The target was holo-[acyl-carrier-protein] synthase from Flavonifractor. Its site combined helical residues, several of them aromatic, with loops and a little strand, placing hydrophobic and charged side chains close together.

Target sequence: MVVGIGTDIVTKTELRPEWLKPEDPFCHATFTAMEQREGAERRDRHSYFCGRFAAKEAVFKTLGLPTDTRLPLREIEILGGDLSAPAVRLHASAAEAARRRGIRSILLTLTHNADYTVAFALAQGGPNSNEEELWQT

Starting nanobody (VHH): QVQLQESGGGLVQAGGSLRLSCAASGFTVSDYDTGWYRQAPGKEREFVAWIDSSGSIRYADSVKGRFTISRDNAKNTVYLQMNSLKPEDTAVYYCARLLGGARPRGFYWGQGTQVTVSS

Structure prediction before any mutation:
Amino acid sequence: MVVGIGTDIVTKTELRPEWLKPEDPFCHATFTAMEQREGAERRDRHSYFCGRFAAKEAVFKTLGLPTDTRLPLREIEILGGDLSAPAVRLHASAAEAARRRGIRSILLTLTHNADYTVAFALAQGGPNSNEEELWQT
Amino acid sequence: QVQLQESGGGLVQAGGSLRLSCAASGFTVSDYDTGWYRQAPGKEREFVAWIDSSGSIRYADSVKGRFTISRDNAKNTVYLQMNSLKPEDTAVYYCARLLGGARPRGFYWGQGTQVTVSS
């Protein structure tokens, strides 16, 4: 059963390169150490982080929380996506919000061109669902 | 509504000190990541000092040892104590709070306060 949908579009100039430096508070709050490591291995690091940012925003919107909710986007971790669909991991308050909403899985897709990236997320629940697979800490 | 109001800017001689204040309203300052950025004319806005909701503090390399960020939770206010000021510190200083999935993307910003350091 679809529990929520979310989409987000990111203009690549919206994420200032100086914010994506490891010491910057935006980078620290937004991207996990694993995402930062993945991004460092990509040919286009900036596009990688724009994609992840759009994806995190799309996933956040599936959680059904008020727009001004305090939730660091690093709690929505998105890894992989080279050879297969990226995997979504929820942590801390993001995981709690998903549990309360009955979310069992989150599907994610991304697309981009030279100027924009777009993310689409679909949160699914099920009868008697086991949440542990989505909440891998 | 979320508001950030900076004060305490001004003109100061090199080697001098200033203390900036950021009065927050519409949210509890200790519940969010807040801090200071600055922007010199013709340059990009850059990170200065940061305090997160857990109380962890970070500084830009260019200000370490000279600037101190602090928070007064009773007054819902964030401070930036700036010592040993240099002409290179001349900028508009902005109080900032990170967003948690909200728009605009990245930060809520104050209006800014001018700091001018004369040689």

Every structure and binding outcome here was computed, not measured. Numbering is sequential along each chain and follows no antibody scheme. Each candidate was made from the best design so far, called the template.

## Candidate 1: p.Arg105Lys

The p.Arg105Lys variant was predicted to be about as good a binder as the template. In CDR3, arginine had formed salt bridges with target Asp8 and Glu14 and hydrogen-bonded to the Ile9 backbone. Lysine kept the Asp8 bridge and Phe53 contact while adding packing against Val10 and Leu15, perhaps an even trade. Arginine stayed.

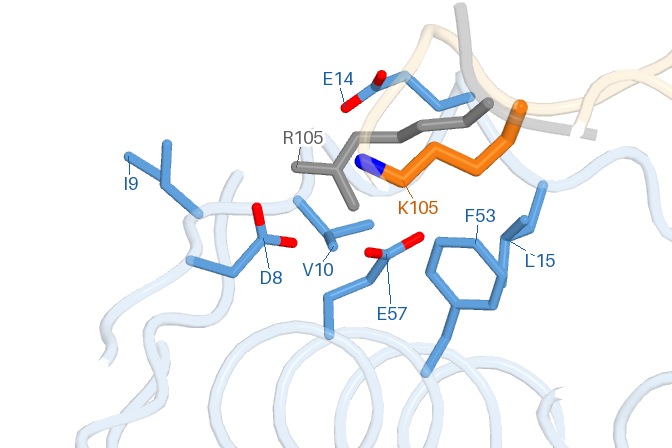
The p.Arg105Lys substitution, old side chain gray and new orange, with target residues including Asp8, Glu14 and Phe53 in blue. Throughout, dashed lines are the polar contacts of just the one model drawn; the text counts only contacts that most of the models share.

## Candidate 2: p.Gly101Pro and p.Arg105Leu

With p.Gly101Pro and p.Arg105Leu, predicted engagement of the target intensified. In CDR3, Pro101 rested on target Leu73, which glycine had only grazed, while Leu105 gave up arginine's salt bridges and lay against target Glu14, Leu15 and Phe53. Nonpolar packing plausibly suited both patches, though neither substitution was tested alone. This became the template.

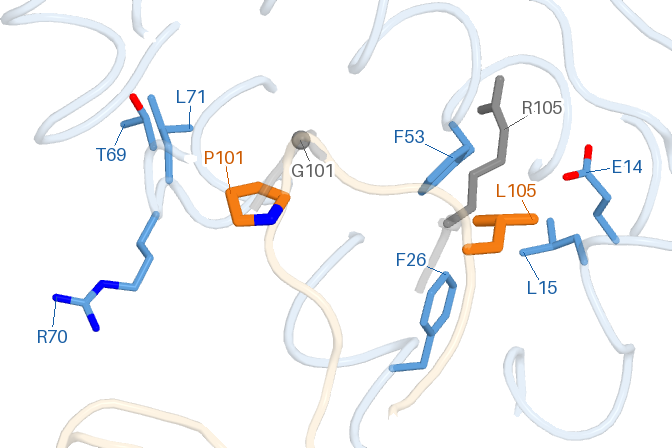
The p.Gly101Pro and p.Arg105Leu substitutions with target Glu14, Leu15, Phe53 and Leu71.

## Candidate 3: p.Gly106Glu

Versus the template, p.Gly106Glu was predicted to bind far worse. CDR3 Gly106 had sat lightly against target Trp19 and Phe26, and the variant could not be placed reliably. There was probably little room for a side chain beside those rings.

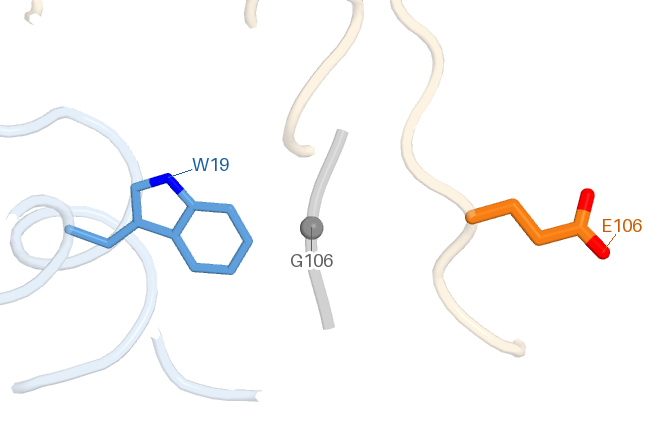
The p.Gly106Glu variant laid onto the template's pose, with target Trp19.

## Candidate 4: p.Leu105Ile and p.Gly106Gln

The variant carrying p.Leu105Ile and p.Gly106Gln was a far worse predicted binder than the template. No dependable complex emerged to show whether isoleucine preserved leucine's packing on target Leu15 and Phe53. Given candidate 3, losing glycine was the likelier cause, but isoleucine's branching may have contributed.

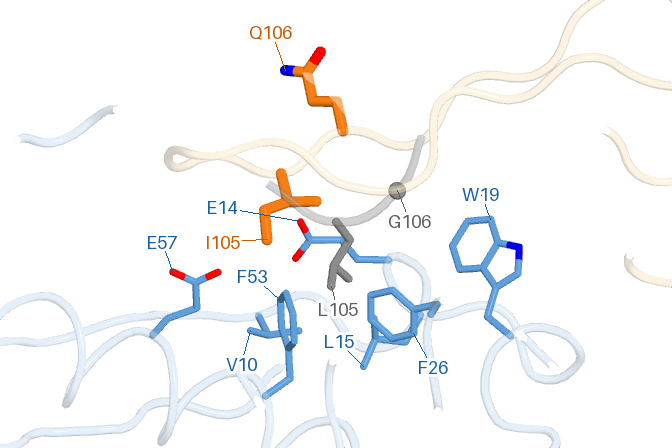
The p.Leu105Ile and p.Gly106Gln substitutions with target Leu15, Trp19, Phe26 and Phe53.

## Candidate 5: p.Arg103Lys

Modelled engagement by the p.Arg103Lys variant persisted essentially unchanged. The CDR3 arginine had skimmed target Phe53 and Glu57. Lysine formed a salt bridge with target Asp8, and binder Pro101 gained packing on target Phe60. Salt bridges often barely repay the cost of shedding water, which may have applied here. The template was kept.

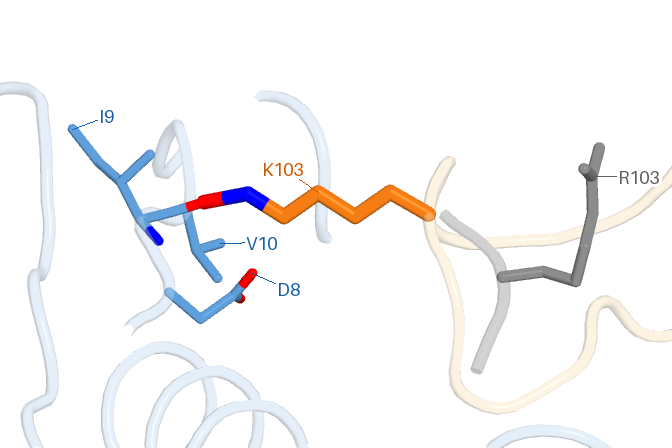
The p.Arg103Lys substitution with target Asp8, Ile9 and Val10.

## Candidate 6: p.Trp50Ile

Compared with the template, p.Trp50Ile was computed to bind far worse. Trp50 in CDR2 had lain against target Pro25, and with isoleucine the binding orientation became uncertain. Proline packs well on a broad aromatic face, which a small branched side chain presumably could not replace.

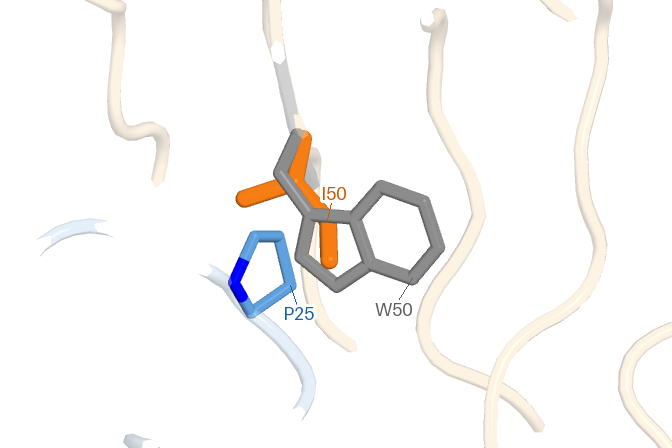
The p.Trp50Ile variant laid onto the template's pose, with target Pro25.

## Candidate 7: p.Phe107Asp

The p.Phe107Asp variant was modelled as a far poorer binder than the template. Phe107 in CDR3 had nestled against target Trp19 and Phe26, whereas aspartate yielded no trustworthy pose. It likely both removed aromatic packing and brought a charge to a greasy surface.

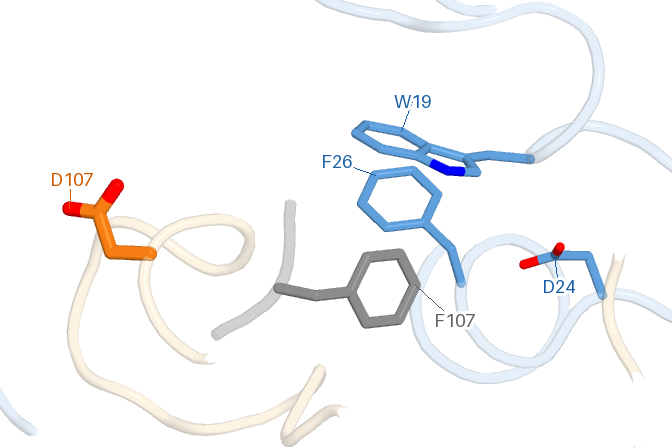
The p.Phe107Asp variant laid onto the template's pose, with target Trp19, Asp24 and Phe26.

## Candidate 8: p.Asp33Phe and p.Pro101Arg

With p.Asp33Phe and p.Pro101Arg, predicted engagement waned. In CDR1, Phe33 covered target Pro25, His28 and Ala29, where aspartate had hardly reached. Arg101 kept the target Leu73 contact and added Phe60 packing, a Glu57 salt bridge and a hydrogen bond to the Thr67 backbone. Binder Arg58 lost its bond to the target Glu23 backbone, but the mostly richer contacts did not explain the decline.

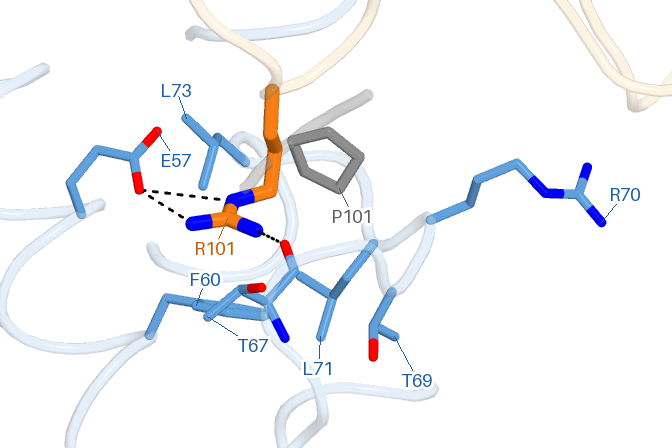
The p.Pro101Arg substitution with target Glu57, Phe60, Thr67 and Leu73.

## Candidate 9: p.Tyr32Asn

Versus the template, p.Tyr32Asn was predicted to bind better. The CDR1 tyrosine had simply leaned on target Arg70, while asparagine also hydrogen-bonded to it. The backbones of binder Leu98 and Gly100 gained bonds to Arg70 too, and binder Pro101 reached target Phe60. The smaller amide may have let the arginine settle against CDR3. Asn32 was carried forward.

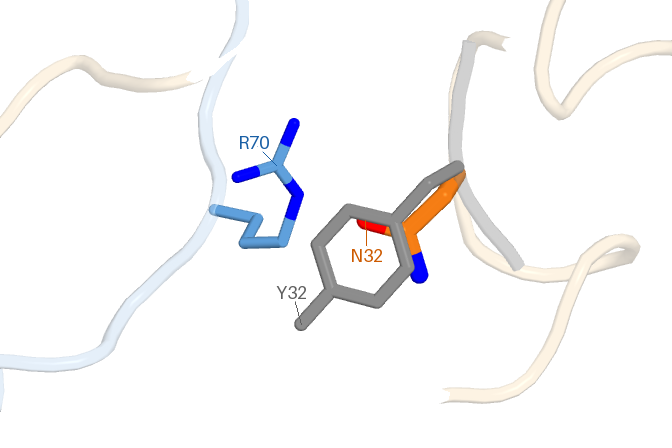
The p.Tyr32Asn substitution with target Arg70.

## Candidate 10: p.Trp50Arg

The p.Trp50Arg variant was expected to be a far worse binder than the template. Tryptophan's packing on target Pro25 gave way to an unresolved binding mode. Together with the isoleucine result, this suggested that neither length nor hydrophobicity alone could stand in for the ring.

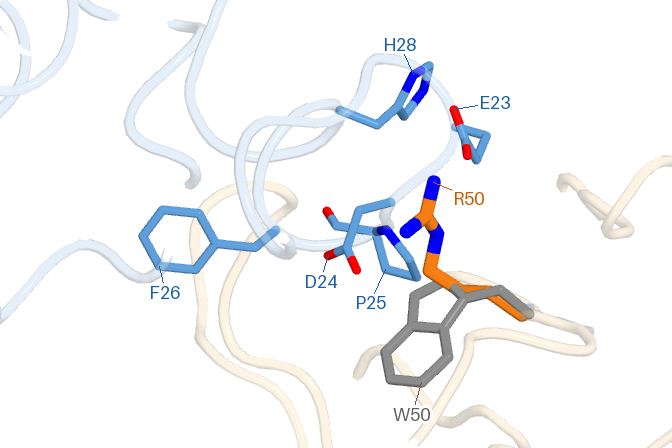
The p.Trp50Arg variant laid onto the template's pose, with target Glu23, Asp24, Pro25 and His28.

## Candidate 11: p.Gly100Asp and p.Gly106Leu

With p.Gly100Asp and p.Gly106Leu, computed engagement waned sharply. Leu106 did pack against target Trp19, Phe26 and Phe53, but binder Leu105 lost its Trp19 contact, and binder positions 98 and 100 lost their backbone bonds to target Arg70. Replacing either glycine could have distorted CDR3.

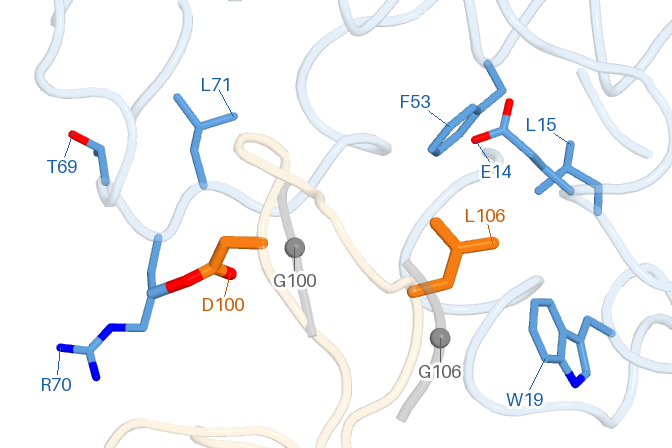
The p.Gly100Asp and p.Gly106Leu substitutions with target Trp19, Phe53 and Arg70.

## Candidate 12: p.Phe107Ile

Against the template, p.Phe107Ile was predicted to bind far worse. Phenylalanine had spanned target Trp19, Pro25 and Phe26, but isoleucine only brushed the aromatic pair, and binder Asn32 stopped packing on target Arg70. The ring's reach and flatness apparently mattered beyond its being nonpolar.

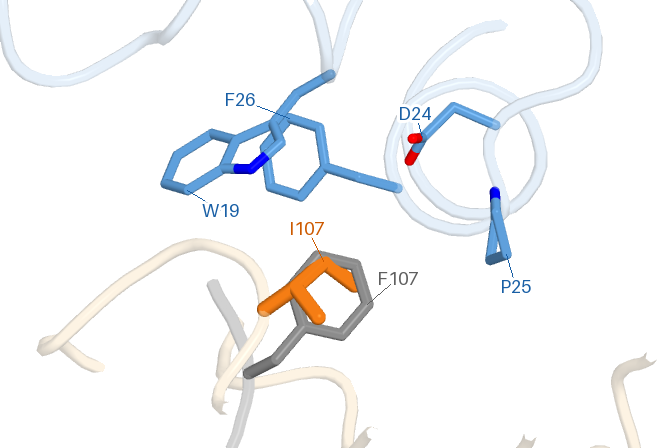
The p.Phe107Ile substitution with target Trp19, Pro25 and Phe26.

## Candidate 13: p.Gly106Ile

The p.Gly106Ile variant was a far weaker predicted binder than the template. Glycine had fitted beside target Trp19 and Phe26, but isoleucine gave no convincing complex. A hydrophobic replacement thus fared like a charged one, pointing to limited space or a backbone shape that favors glycine.

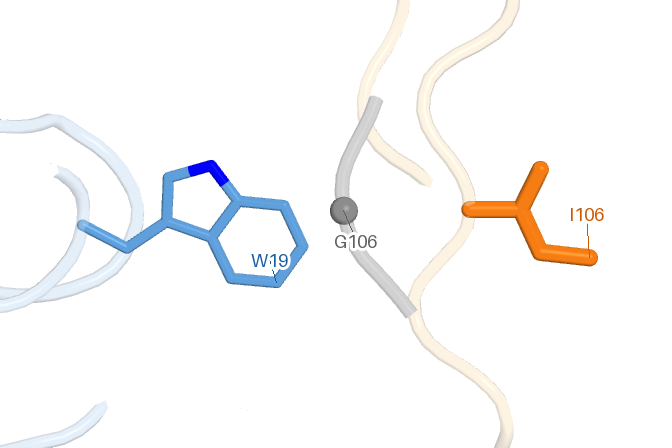
The p.Gly106Ile substitution with target Trp19.

## Candidate 14: p.Arg97Lys and p.Phe107Leu

With p.Arg97Lys and p.Phe107Leu, modelled engagement fell steeply. CDR3 Arg97 had been near the like-charged target Arg70; lysine made no lasting contact, and binder Asp33 gained a salt bridge to Arg70. However, Leu107 scarcely met target Trp19 and Asp24, and binder Asn32 and Leu98 lost contacts with Arg70. Lost aromatic packing would fit candidate 12, although the substitutions were not separated.

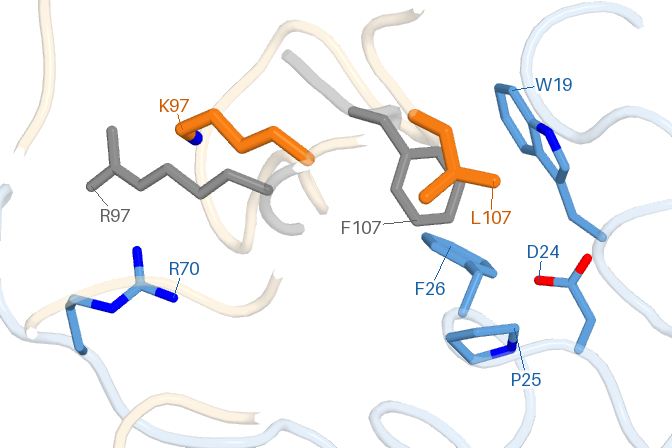
The p.Arg97Lys and p.Phe107Leu substitutions with target Trp19, Phe26 and Arg70.

## Candidate 15: p.Pro104Gly

Versus the template, p.Pro104Gly was predicted to bind far better. Proline had made no consistent contact, and glycine only grazed target Phe53 and Glu57, so the benefit probably came from letting CDR3 relax. Binder Pro101 gained packing on target Leu71, as did binder Glu44 on target Glu18. Target Arg70 traded its contacts with binder Asn32 for a bond to the binder's Asp31 backbone. Gly104 joined the template.

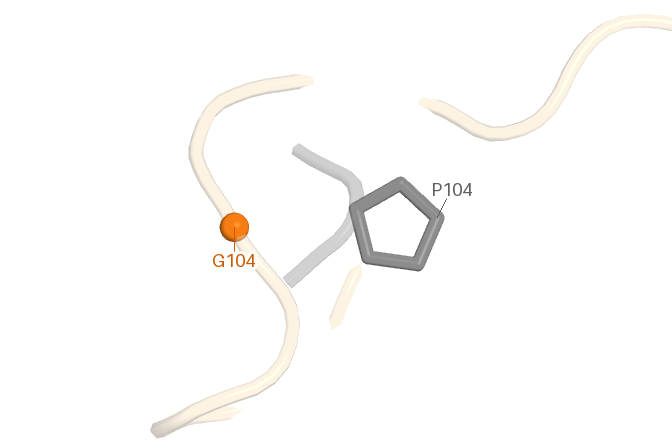
The p.Pro104Gly substitution, with no target residue near enough to draw.

## Candidate 16: p.Asn32Tyr and p.Pro101Gly

The variant with p.Asn32Tyr and p.Pro101Gly, both reversions, was computed to be a far worse binder than the template. Tyr32 regained packing on target Arg70, but Gly101 gave up proline's hold on target Phe60, Leu71 and Leu73, and binder Leu105 slipped off target Trp19. Uncovering that hydrophobic patch was a plausible cause, though tyrosine may have shared responsibility.

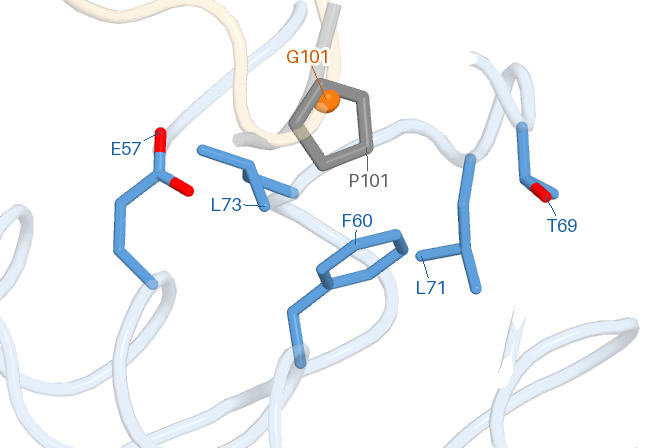
The p.Pro101Gly substitution with target Phe60, Leu71 and Leu73.

## Candidate 17: p.Arg97Asp

Predicted engagement by the p.Arg97Asp variant waned greatly. Arg97 had no persistent target contact in this template, and aspartate hardly touched target Arg70, whose hydrogen bond moved from binder Asp31 to Asn32. These small shifts did not explain the loss; Arg97 may have supported the nanobody's own loops.

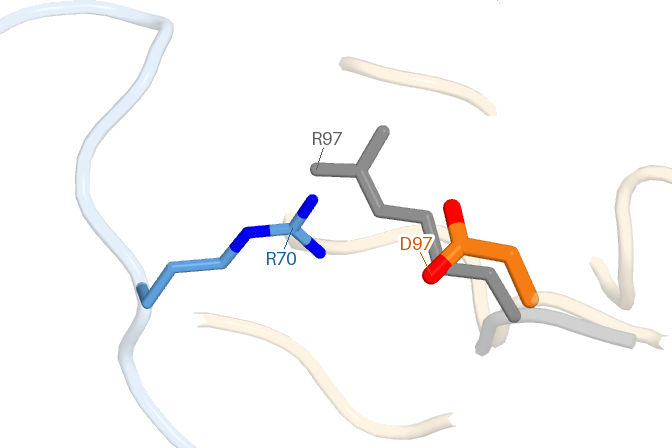
The p.Arg97Asp substitution with target Arg70.

## Candidate 18: p.Asp33Lys

Relative to the template, p.Asp33Lys was expected to bind far worse. Aspartate had only skirted target Ala29, lysine found no stable partner, and the nanobody adopted a different pose. Direct contacts offered little explanation, though reversing the charge might have disturbed the binder's loop arrangement.

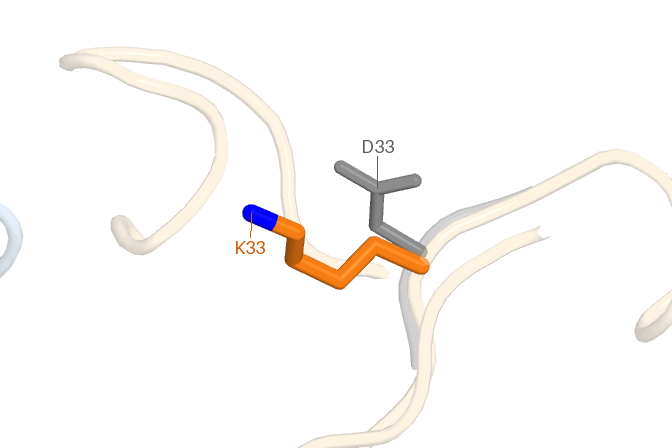
The p.Asp33Lys substitution, with the old binder laid onto the new pose and no target residue near enough to draw.

## What the predictions favored

Candidate 15 was the overall best, carrying p.Tyr32Asn, p.Gly101Pro, p.Pro104Gly and p.Arg105Leu. It was predicted to bind far better than the start, with a confidently modelled interface.

Final sequence: QVQLQESGGGLVQAGGSLRLSCAASGFTVSDNDTGWYRQAPGKEREFVAWIDSSGSIRYADSVKGRFTISRDNAKNTVYLQMNSLKPEDTAVYYCARLLGPARGLGFYWGQGTQVTVSS

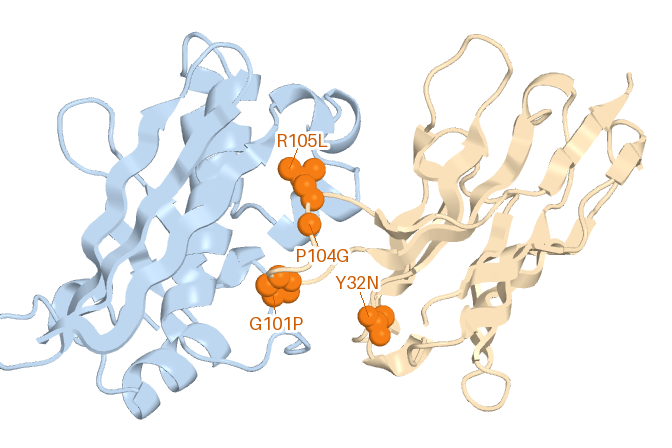
The whole final complex, target pale blue and binder pale orange, with side chains that differ from the start as orange spheres.

The predictions favored a CDR3 presenting nonpolar side chains: Pro101 against target Phe60, Leu71 and Leu73; Leu105 among target Val10, Leu15, Trp19, Phe26 and Phe53; and aromatic Phe107 on target Trp19 and Phe26. Alongside, binder Trp50 and Phe47 covered target Pro25, while binder Tyr37 and Arg58 hydrogen-bonded to the adjoining target loop. Glycine was preferred at binder positions 104 and 106, and asparagine over tyrosine at 32, near target Arg70.

They disfavored removing the binder's rings at 50 or 107, adding bulk at 106, and reversing the charge of Asp33 or Arg97. New salt bridges brought no predicted gain in the candidates that made them, so this target appeared to reward close hydrophobic fit and a CDR3 shaped to deliver it.